The target is the ribosomal processing cysteine protease Prp from Streptococcus.

Target sequence: MIQAIFTKDASGWSEMTITGHAGSGEYGFDVICASVSMLALNFANSVEAMTQKMPQVEMVDDGGYLVIQKPHNLTKADDTVWQTLFESVVIGLENLAENESDYVATPVIRQCSTKGKTHD

Starting minibinder: SRREFIREMIDNAAHLSPAFAEAIDKRLKDAGLSPKTAERIASLTPEQQDKLRRYLLVFGLFSGIPIEKAVENFFEIFVN

Folding the sequences together gives this model.
């Protein structure tokens, strides 16, 4: 099952974490996996193209783990672009979860307070 | 065919941002691929290496398939 977690702080959307695997198709041909990956890829590419700043991306060796984090020091205009593009991914993954509930879990929205900051 | 669909999707995929390319390259380096598989990857043209990265991101990342098997699938689909 694929799970998305969208993190929101006092400034708006800040991070997405996507984990798991769909198992929806033949080996090497999983259109649900491809759909999720393309949403994330297009998001990161669009952020870079429109703000000229690269989001931070993390994966793990075993796969089934992707983190995309907001770049540091965005201008106010670039932050609006980030928030808008991020919301597009939220809508896309919510639609996938609604239509493909066997393979994509309902996304979780995590609200981070400014008082309880989390560090790696 | 399903192979033709995969080729079309990868050929038409957006450019890989440097952040994704770097993350995929690190994943391949850390995977402990067999020397034979590593040599086959090294023999690819730059264009084919970019296709490998796109394939691994799009079809490999959330598939549950071990990365060496995903690389083998790439060769079956894109490099006869």
């Amino acid at each position: 099952m694929i799970q998305a977690i969208f993190t929101k702080d006092a400034s708006g959307w800040s991070e997405m974490t996507i984990t798991g695997h769909a198992g929806s198709g033949e080996y090497g041909f999983d259109v649900i996996c491809a759909s999720v990956s393309m949403l994330a890829l297009n998001f990161a590419n669009s952020v870079e193209a429109m703000t000229q700043k690269m989001p931070q991306v993390e994966m793990v060796d075993d796969g089934g783990y992707l983190v995309i984090q907001k770049p540091h020091n965005l201008t106010k205009a670039d932050d609006t672009v980030w928030q808008t593009l991020f919301e597009s991914v939220v809508i896309g993954l919510e639609n996938l979860a609604e239509n493909e509930s066997d393979y994509v879990a309902t996304p979780v929205i995590r609200q981070c307070s400014t008082k309880g900051k989390t560090h790696d | 065919s399903r192979r033709e669909f995969i080729r079309e999707m990868i050929d038409n995929a957006a450019h890989l941002s440097p952040a994704f390319a770097e993350a995929i390259d690190k994943r391949l380096k850390d995977a402990g691929l067999s020397p034979k598989t590593a040599e086959r990857i090294a023999s690819l043209t730059p264009e084919q290496q970019d296709k490998l990265r796109r394939y691994l991101l799009v079809f490999g990342l959330f598939s549950g398939i071990p990365i060496e098997k995903a690389v083998e699938n790439f060769f079956e689909i894109f490099v006869n």

All structures and outcomes here are model predictions, and none has been checked by experiment.

## Trial 1: positions 19 and 55

Changing the binder's Ala19 to Met and Tyr55 to His leaves its rank about the same. In helix 2, Met19 reaches beyond target Val57 to Ala44, Glu48, Met54 and Pro55, while His55 in helix 4 hydrogen-bonds to target Tyr27. Helix 1 loses its salt bridge to target Glu26 and some packing on Phe29, perhaps cancelling the gains. The starting design remains the incumbent.

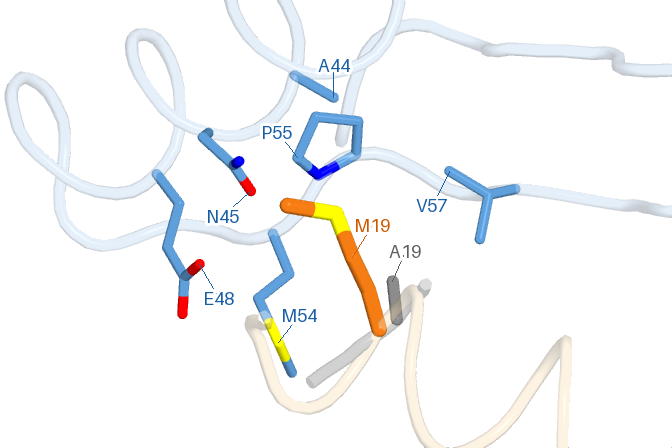
Binder Ala19 (gray) to Met (orange), with target residues including Ala44, Glu48, Met54 and Val57 in blue. Throughout, dashed lines are the polar contacts of just the one model drawn; the discussion ignores those that don't recur across predictions.

## Trial 2: position 57

With Leu57 to Phe in binder helix 4, predicted binding is essentially unchanged. The backbone keeps its hydrogen bond to target Ser37, and packing spreads from target Leu41 to Ser37, Met59 and Leu66. Binder Phe20 trades target Leu66 for Ile68, so the rings may simply be sharing out one hydrophobic surface. The change is not kept.

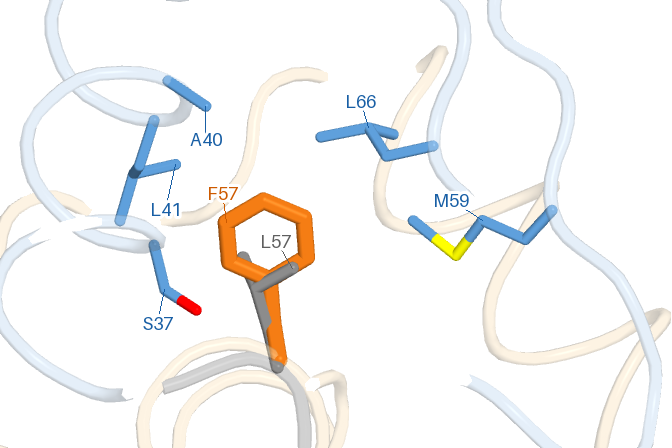
Binder Leu57 to Phe, beside target Ser37, Leu41, Met59 and Leu66.

## Trial 3: position 62

Phe62 to Val, in the binder loop after helix 4, ranks far lower and is dropped. The ring sits among target Ile2, Ile18, Thr19, Cys33, Val36, Gly64 and Leu66, with a backbone hydrogen bond to Ala22. The variant cannot be placed reliably, but valine is probably too short to fill this largely nonpolar pocket.

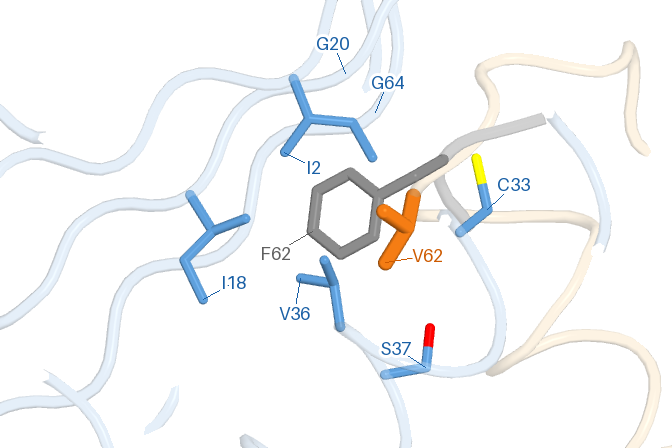
Binder Phe62 to Val, among target Ile2, Ile18, Cys33 and Val36.

## Trial 4: position 58

Val58 to Gly in binder helix 4 is predicted to weaken binding. Valine rests against target Ala34 and Met38, and its backbone bonds to Ala34 and Ser37. No dependable bound structure emerges for glycine, which plausibly both removes that packing and loosens the helix. Val58 stays.

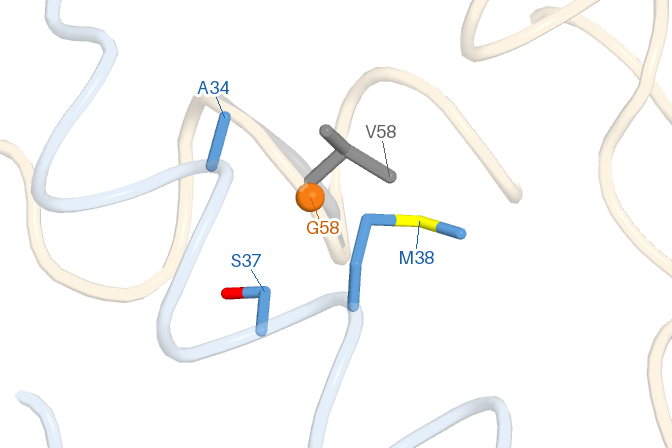
Binder Val58 to Gly, next to target Ala34, Ser37 and Met38.

## Trial 5: positions 24, 27 and 59

The binder takes Ile24 to Gln, Arg27 to Glu and Phe59 to Met, and the modelled interaction holds about steady. In helix 2, Gln24 still touches target Met59, and Glu27 keeps the hydrogen bond to the target backbone at Asp61 but not at Val60. The new methionine in helix 4 retains target Phe29 but loses Ala34. The set is tolerated but not adopted.

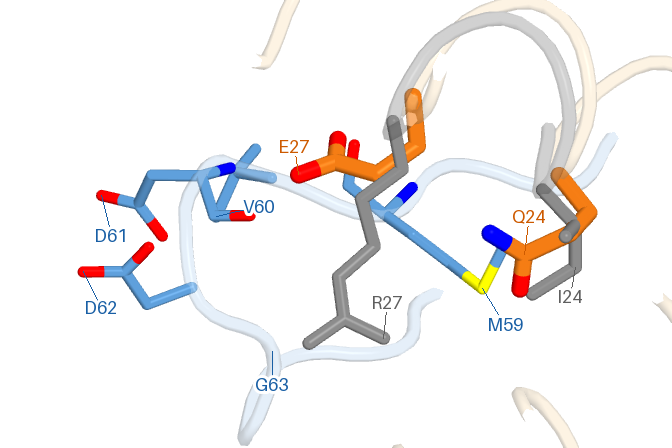
Binder Arg27 to Glu and Ile24 to Gln, along target Met59, Val60 and Asp61.

## Trial 6: positions 59 and 73

When binder Phe59 changes to Leu and Asn73 to Leu, the modelled interaction gets weaker. Leu59 keeps target Ala34 but no longer reaches Phe29, while Leu73 in helix 5 settles against target Tyr27. Losing the Phe29 contact may be the cost, though the changes are not separated. Both are dropped.

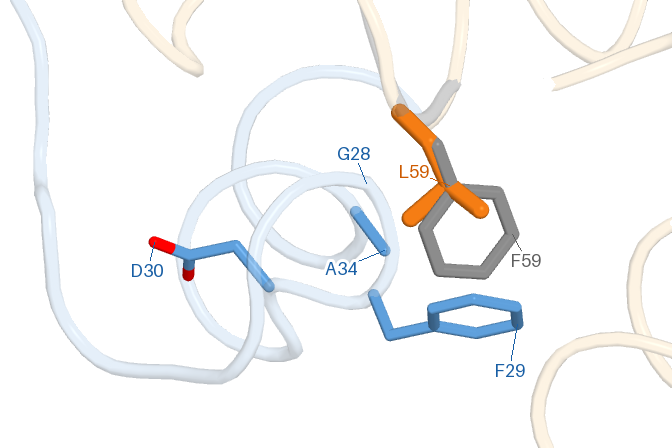
Binder Phe59 to Leu, near target Phe29 and Ala34.

## Trial 7: positions 15 and 19

A binder with His15 to Arg and Ala19 to Ser ranks about level with the incumbent, which stays. Loop position 15 bonds to target Asn45 through its backbone, which either residue can supply. Ser19 keeps target Val57 and adds a hydrogen bond to the Pro55 backbone, perhaps only repaying the cost of taking a hydroxyl out of water.

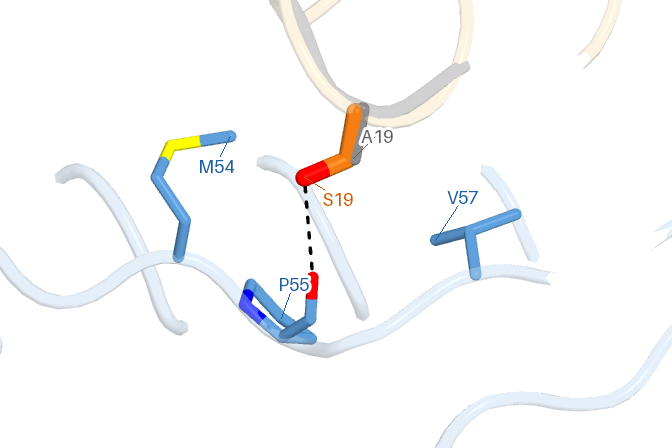
Binder Ala19 to Ser, facing target Met54, Pro55 and Val57.

## Trial 8: positions 20 and 73

Phe20 to Leu with Asn73 to Ser makes little difference to the binder's rank. In helix 2, Leu20 holds target Leu41, Ala44 and Val57 but gives up Ala40, Met59 and Leu66. In possible compensation, binder Leu57 reaches target Met59 and binder Ser17 bonds to target Glu48. Ser73 only grazes the target. Neither change is carried forward.

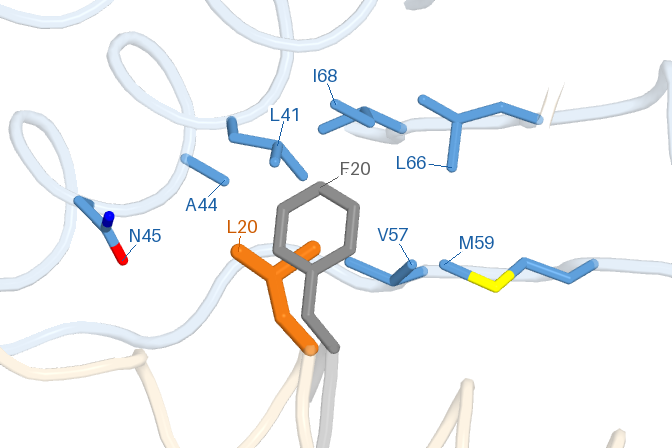
Binder Phe20 to Leu, with target Leu41, Ala44, Val57 and Met59.

## Trial 9: positions 19 and 24

Changing binder Ala19 to Glu and Ile24 to Ala has no clear effect on predicted binding. Glu19 touches target Met54 instead of Val57. Ala24 falls short of target Met59, but binder Leu57 picks up that contact, which may cushion the loss. The incumbent stands.

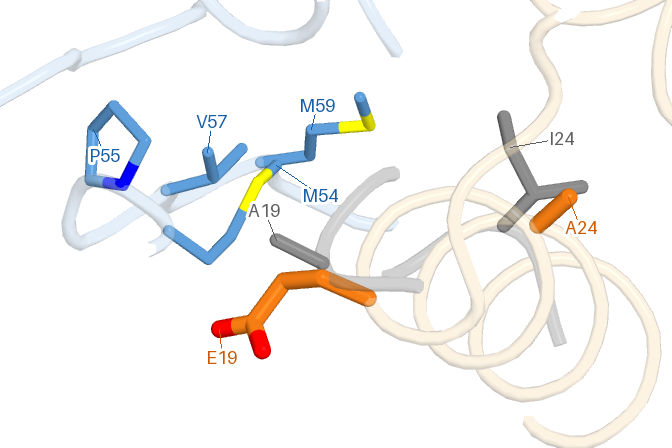
Binder Ala19 to Glu and Ile24 to Ala, near target Met54, Val57 and Met59.

## Trial 10: positions 59 and 73

With Phe59 to Lys and Asn73 to Gln, the binder ranks lower, and both are discarded. Its position on the target is too uncertain to read contacts from. Since Asn73 hardly meets the target, the likelier cause is a charged chain replacing the ring that lies against target Phe29 and Ala34.

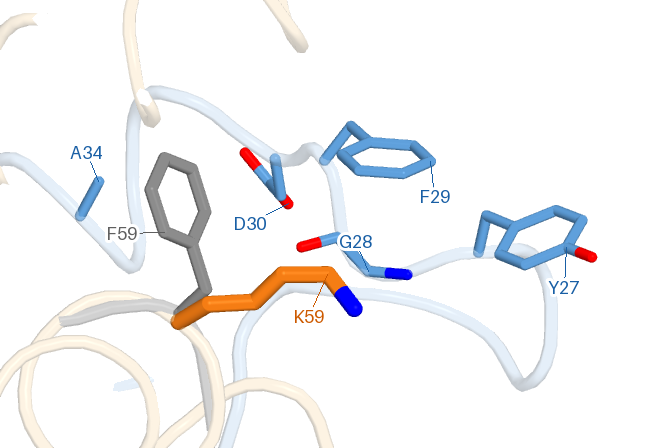
Binder Phe59 to Lys, beside target Phe29, Asp30 and Ala34.

## Trial 11: positions 24 and 62

Together, binder Ile24 to Leu and Phe62 to Lys are predicted to weaken binding greatly, so neither is kept. There is no trustworthy complex to inspect. Position 24 has tolerated less conservative changes, which points to Lys62: it removes the ring and would bury a charge in a hydrophobic pocket.

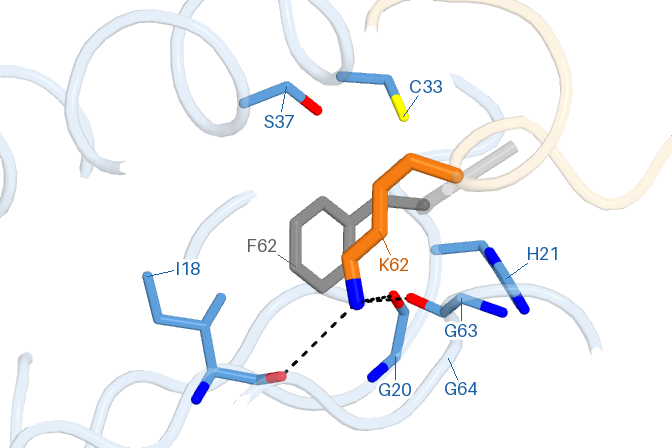
Binder Phe62 to Lys, with target Ile18, His21, Cys33 and Ser37.

## Trial 12: positions 32, 57 and 73

Combining Gly32 to Asp, Leu57 to Phe and Asn73 to Glu gives a binder that ranks higher and becomes the incumbent. Phe57 again covers target Ser37, Leu41, Met59 and Leu66, while binder Phe20 leaves target Met59 and Leu66 for Ile68. Neither Asp32, in a binder loop, nor Glu73 makes lasting contact. Phe57 alone is neutral in trial 2, so at least one acidic change seems to matter, though the contacts do not show how.

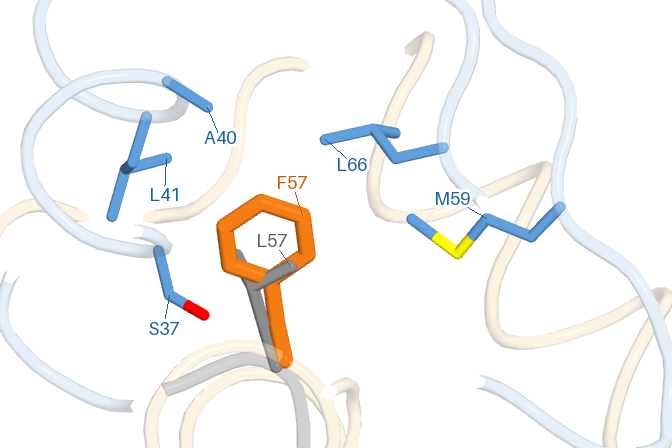
Binder Leu57 to Phe, among target Ser37, Ala40, Leu41, Met59 and Leu66.

## Trial 13: position 19

On the new incumbent, Ala19 to Ser leaves the modelled interaction much as it is. Alanine here only brushes target Met54, Pro55 and Val57, and serine brushes the latter two, so there seems little to gain or lose. Ala19 stays.

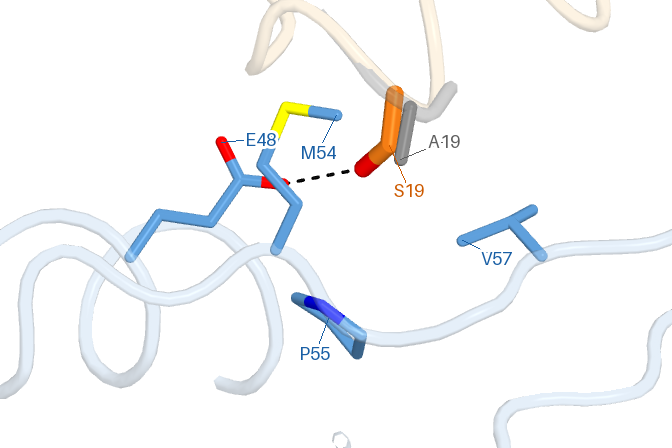
Binder Ala19 to Ser, near target Glu48, Met54, Pro55 and Val57.

## Trial 14: position 20

With binder Phe20 to Leu alone, the modelled interaction gets much stronger, and this design becomes the incumbent. Leucine keeps target Leu41, Ala44 and Val57 and releases Ala40 and Ile68. Nearby, binder Ser17 now rests on target Asn45, and binder Ala19 on target Pro55.

The same change, paired with Ser73, brings no gain in trial 8, where binder position 57 is leucine. One reading is that rings at both 20 and 57 crowd this patch, and shrinking the one at 20 lets the start of helix 2 seat better.

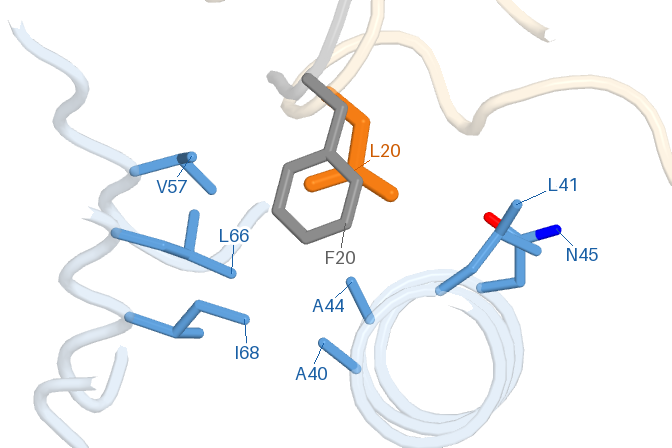
Binder Phe20 to Leu, facing target Ala40, Leu41, Ala44, Val57 and Ile68.

## Trial 15: positions 16, 20 and 58

The binder changes are Leu16 to Ile, Leu20 to Phe and Val58 to Leu, and the design ranks far lower. Ile16 still touches target Leu41. Leu58 keeps target Met38, shifts its packing from Ala34 to Ser37, and moves its backbone bond the opposite way. Phe20 regains target Ala40 and Ile68, while binder Ser17 and Ala19 lose packing. Undoing trial 14 could explain the whole drop, so the other changes cannot be judged. None is kept.

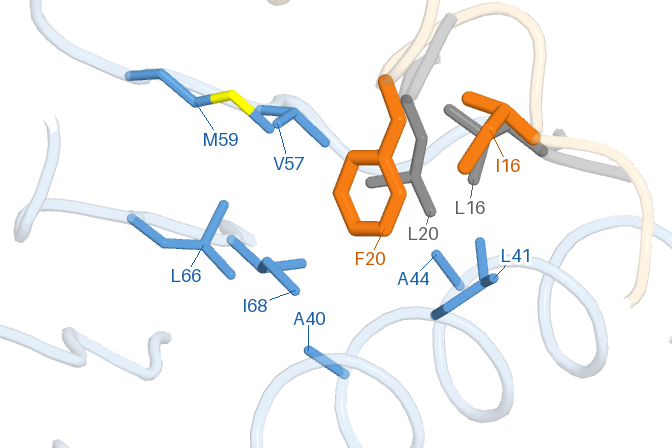
Binder Leu20 to Phe and Leu16 to Ile, with target Leu41, Ala44, Val57 and Ile68.

## Trial 16: positions 17 and 30

Ser17 to Lys with Asp30 to Lys in the binder is predicted to strengthen binding, and both join the incumbent. In the loop before helix 2, Lys17 keeps the backbone bond to target Asn45 and lies along Asn45, Glu48 and now Ala49, though serine's hydrogen bond to Glu48 goes. In helix 2, Lys30 scarcely touches target Asp61 but removes a like charge beside it. Both changes plausibly suit these acidic neighbours.

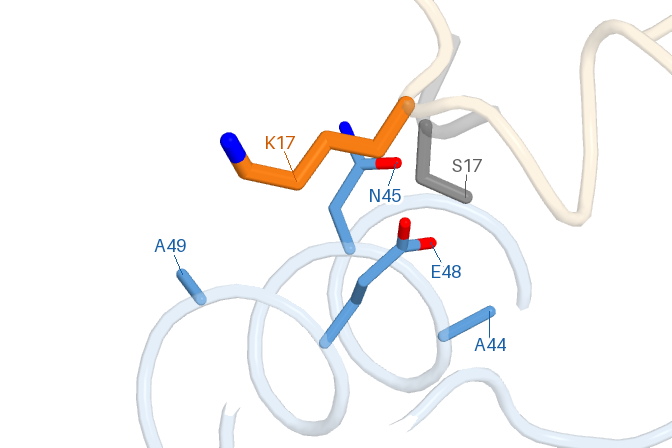
Binder Ser17 to Lys, along target Asn45, Glu48 and Ala49.

## Trial 17: positions 15 and 59

After binder His15 to Lys and Phe59 to Tyr, the modelled interaction gets weaker, and the incumbent stands. Lys15 preserves the backbone bond to target Asn45. Tyr59 stays on target Asp30 but loses Ala34, and binder Leu61 loses target Met59. The added hydroxyl may shift the ring and the following loop, although its effect is not isolated.

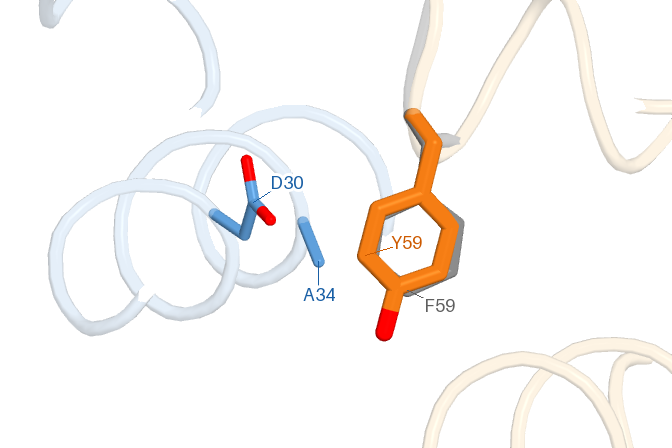
Binder Phe59 to Tyr, next to target Asp30 and Ala34.

## Trial 18: position 17

Changing binder Lys17 to Ser ranks lower, so lysine stays. Serine recovers the hydrogen bond to target Glu48 but loses Ala49, and binder Pro18 comes away from target Glu48 and Met54. Because binder Lys30 is still present, Lys17 has a predicted benefit of its own, probably from its reach and charge.

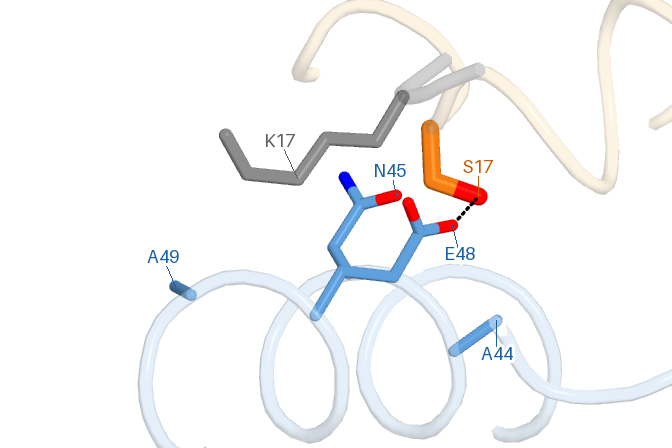
Binder Lys17 to Ser, beside target Asn45, Glu48 and Ala49.

## The resulting design

The best design overall comes from trial 16. It carries Ser17 to Lys, Phe20 to Leu, Asp30 to Lys, Gly32 to Asp, Leu57 to Phe and Asn73 to Glu. It ranks far higher than the start, and its interface is predicted with confidence.

Final sequence: SRREFIREMIDNAAHLKPALAEAIDKRLKKADLSPKTAERIASLTPEQQDKLRRYLFVFGLFSGIPIEKAVEEFFEIFVN

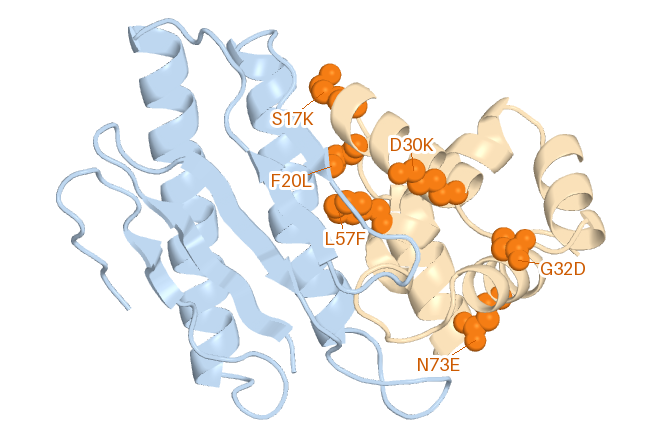
The whole final complex, with the target pale blue, the binder pale orange and side chains that differ from the start as orange spheres.

## What Prp wants from a binder

The predictions favor Phe at binder position 62, in the pocket lined by target Ile2, Ile18, Cys33 and Val36, with binder Val58 and Phe59 against target Ala34. Around target Leu41, they favor binder Phe57 paired with the smaller Leu20. The binder's backbone supplies hydrogen bonds to target Ala22, Ser37, Asn45 and Gly64.

At the edge, they favor binder Lys17 near target Glu48. Binder Lys30, Asp32 and Glu73 accompany gains but are never tried alone. Binder positions 19 and 24 accept varied side chains without benefit, and extra contacts there or elsewhere need not raise the rank.

The predictions argue against a small or charged residue at binder position 62, glycine at 58, and a ring at 20 alongside Phe57. Leu, Lys and Tyr at 59 also look best avoided, though each is tried only with another change, while Met appears tolerated there.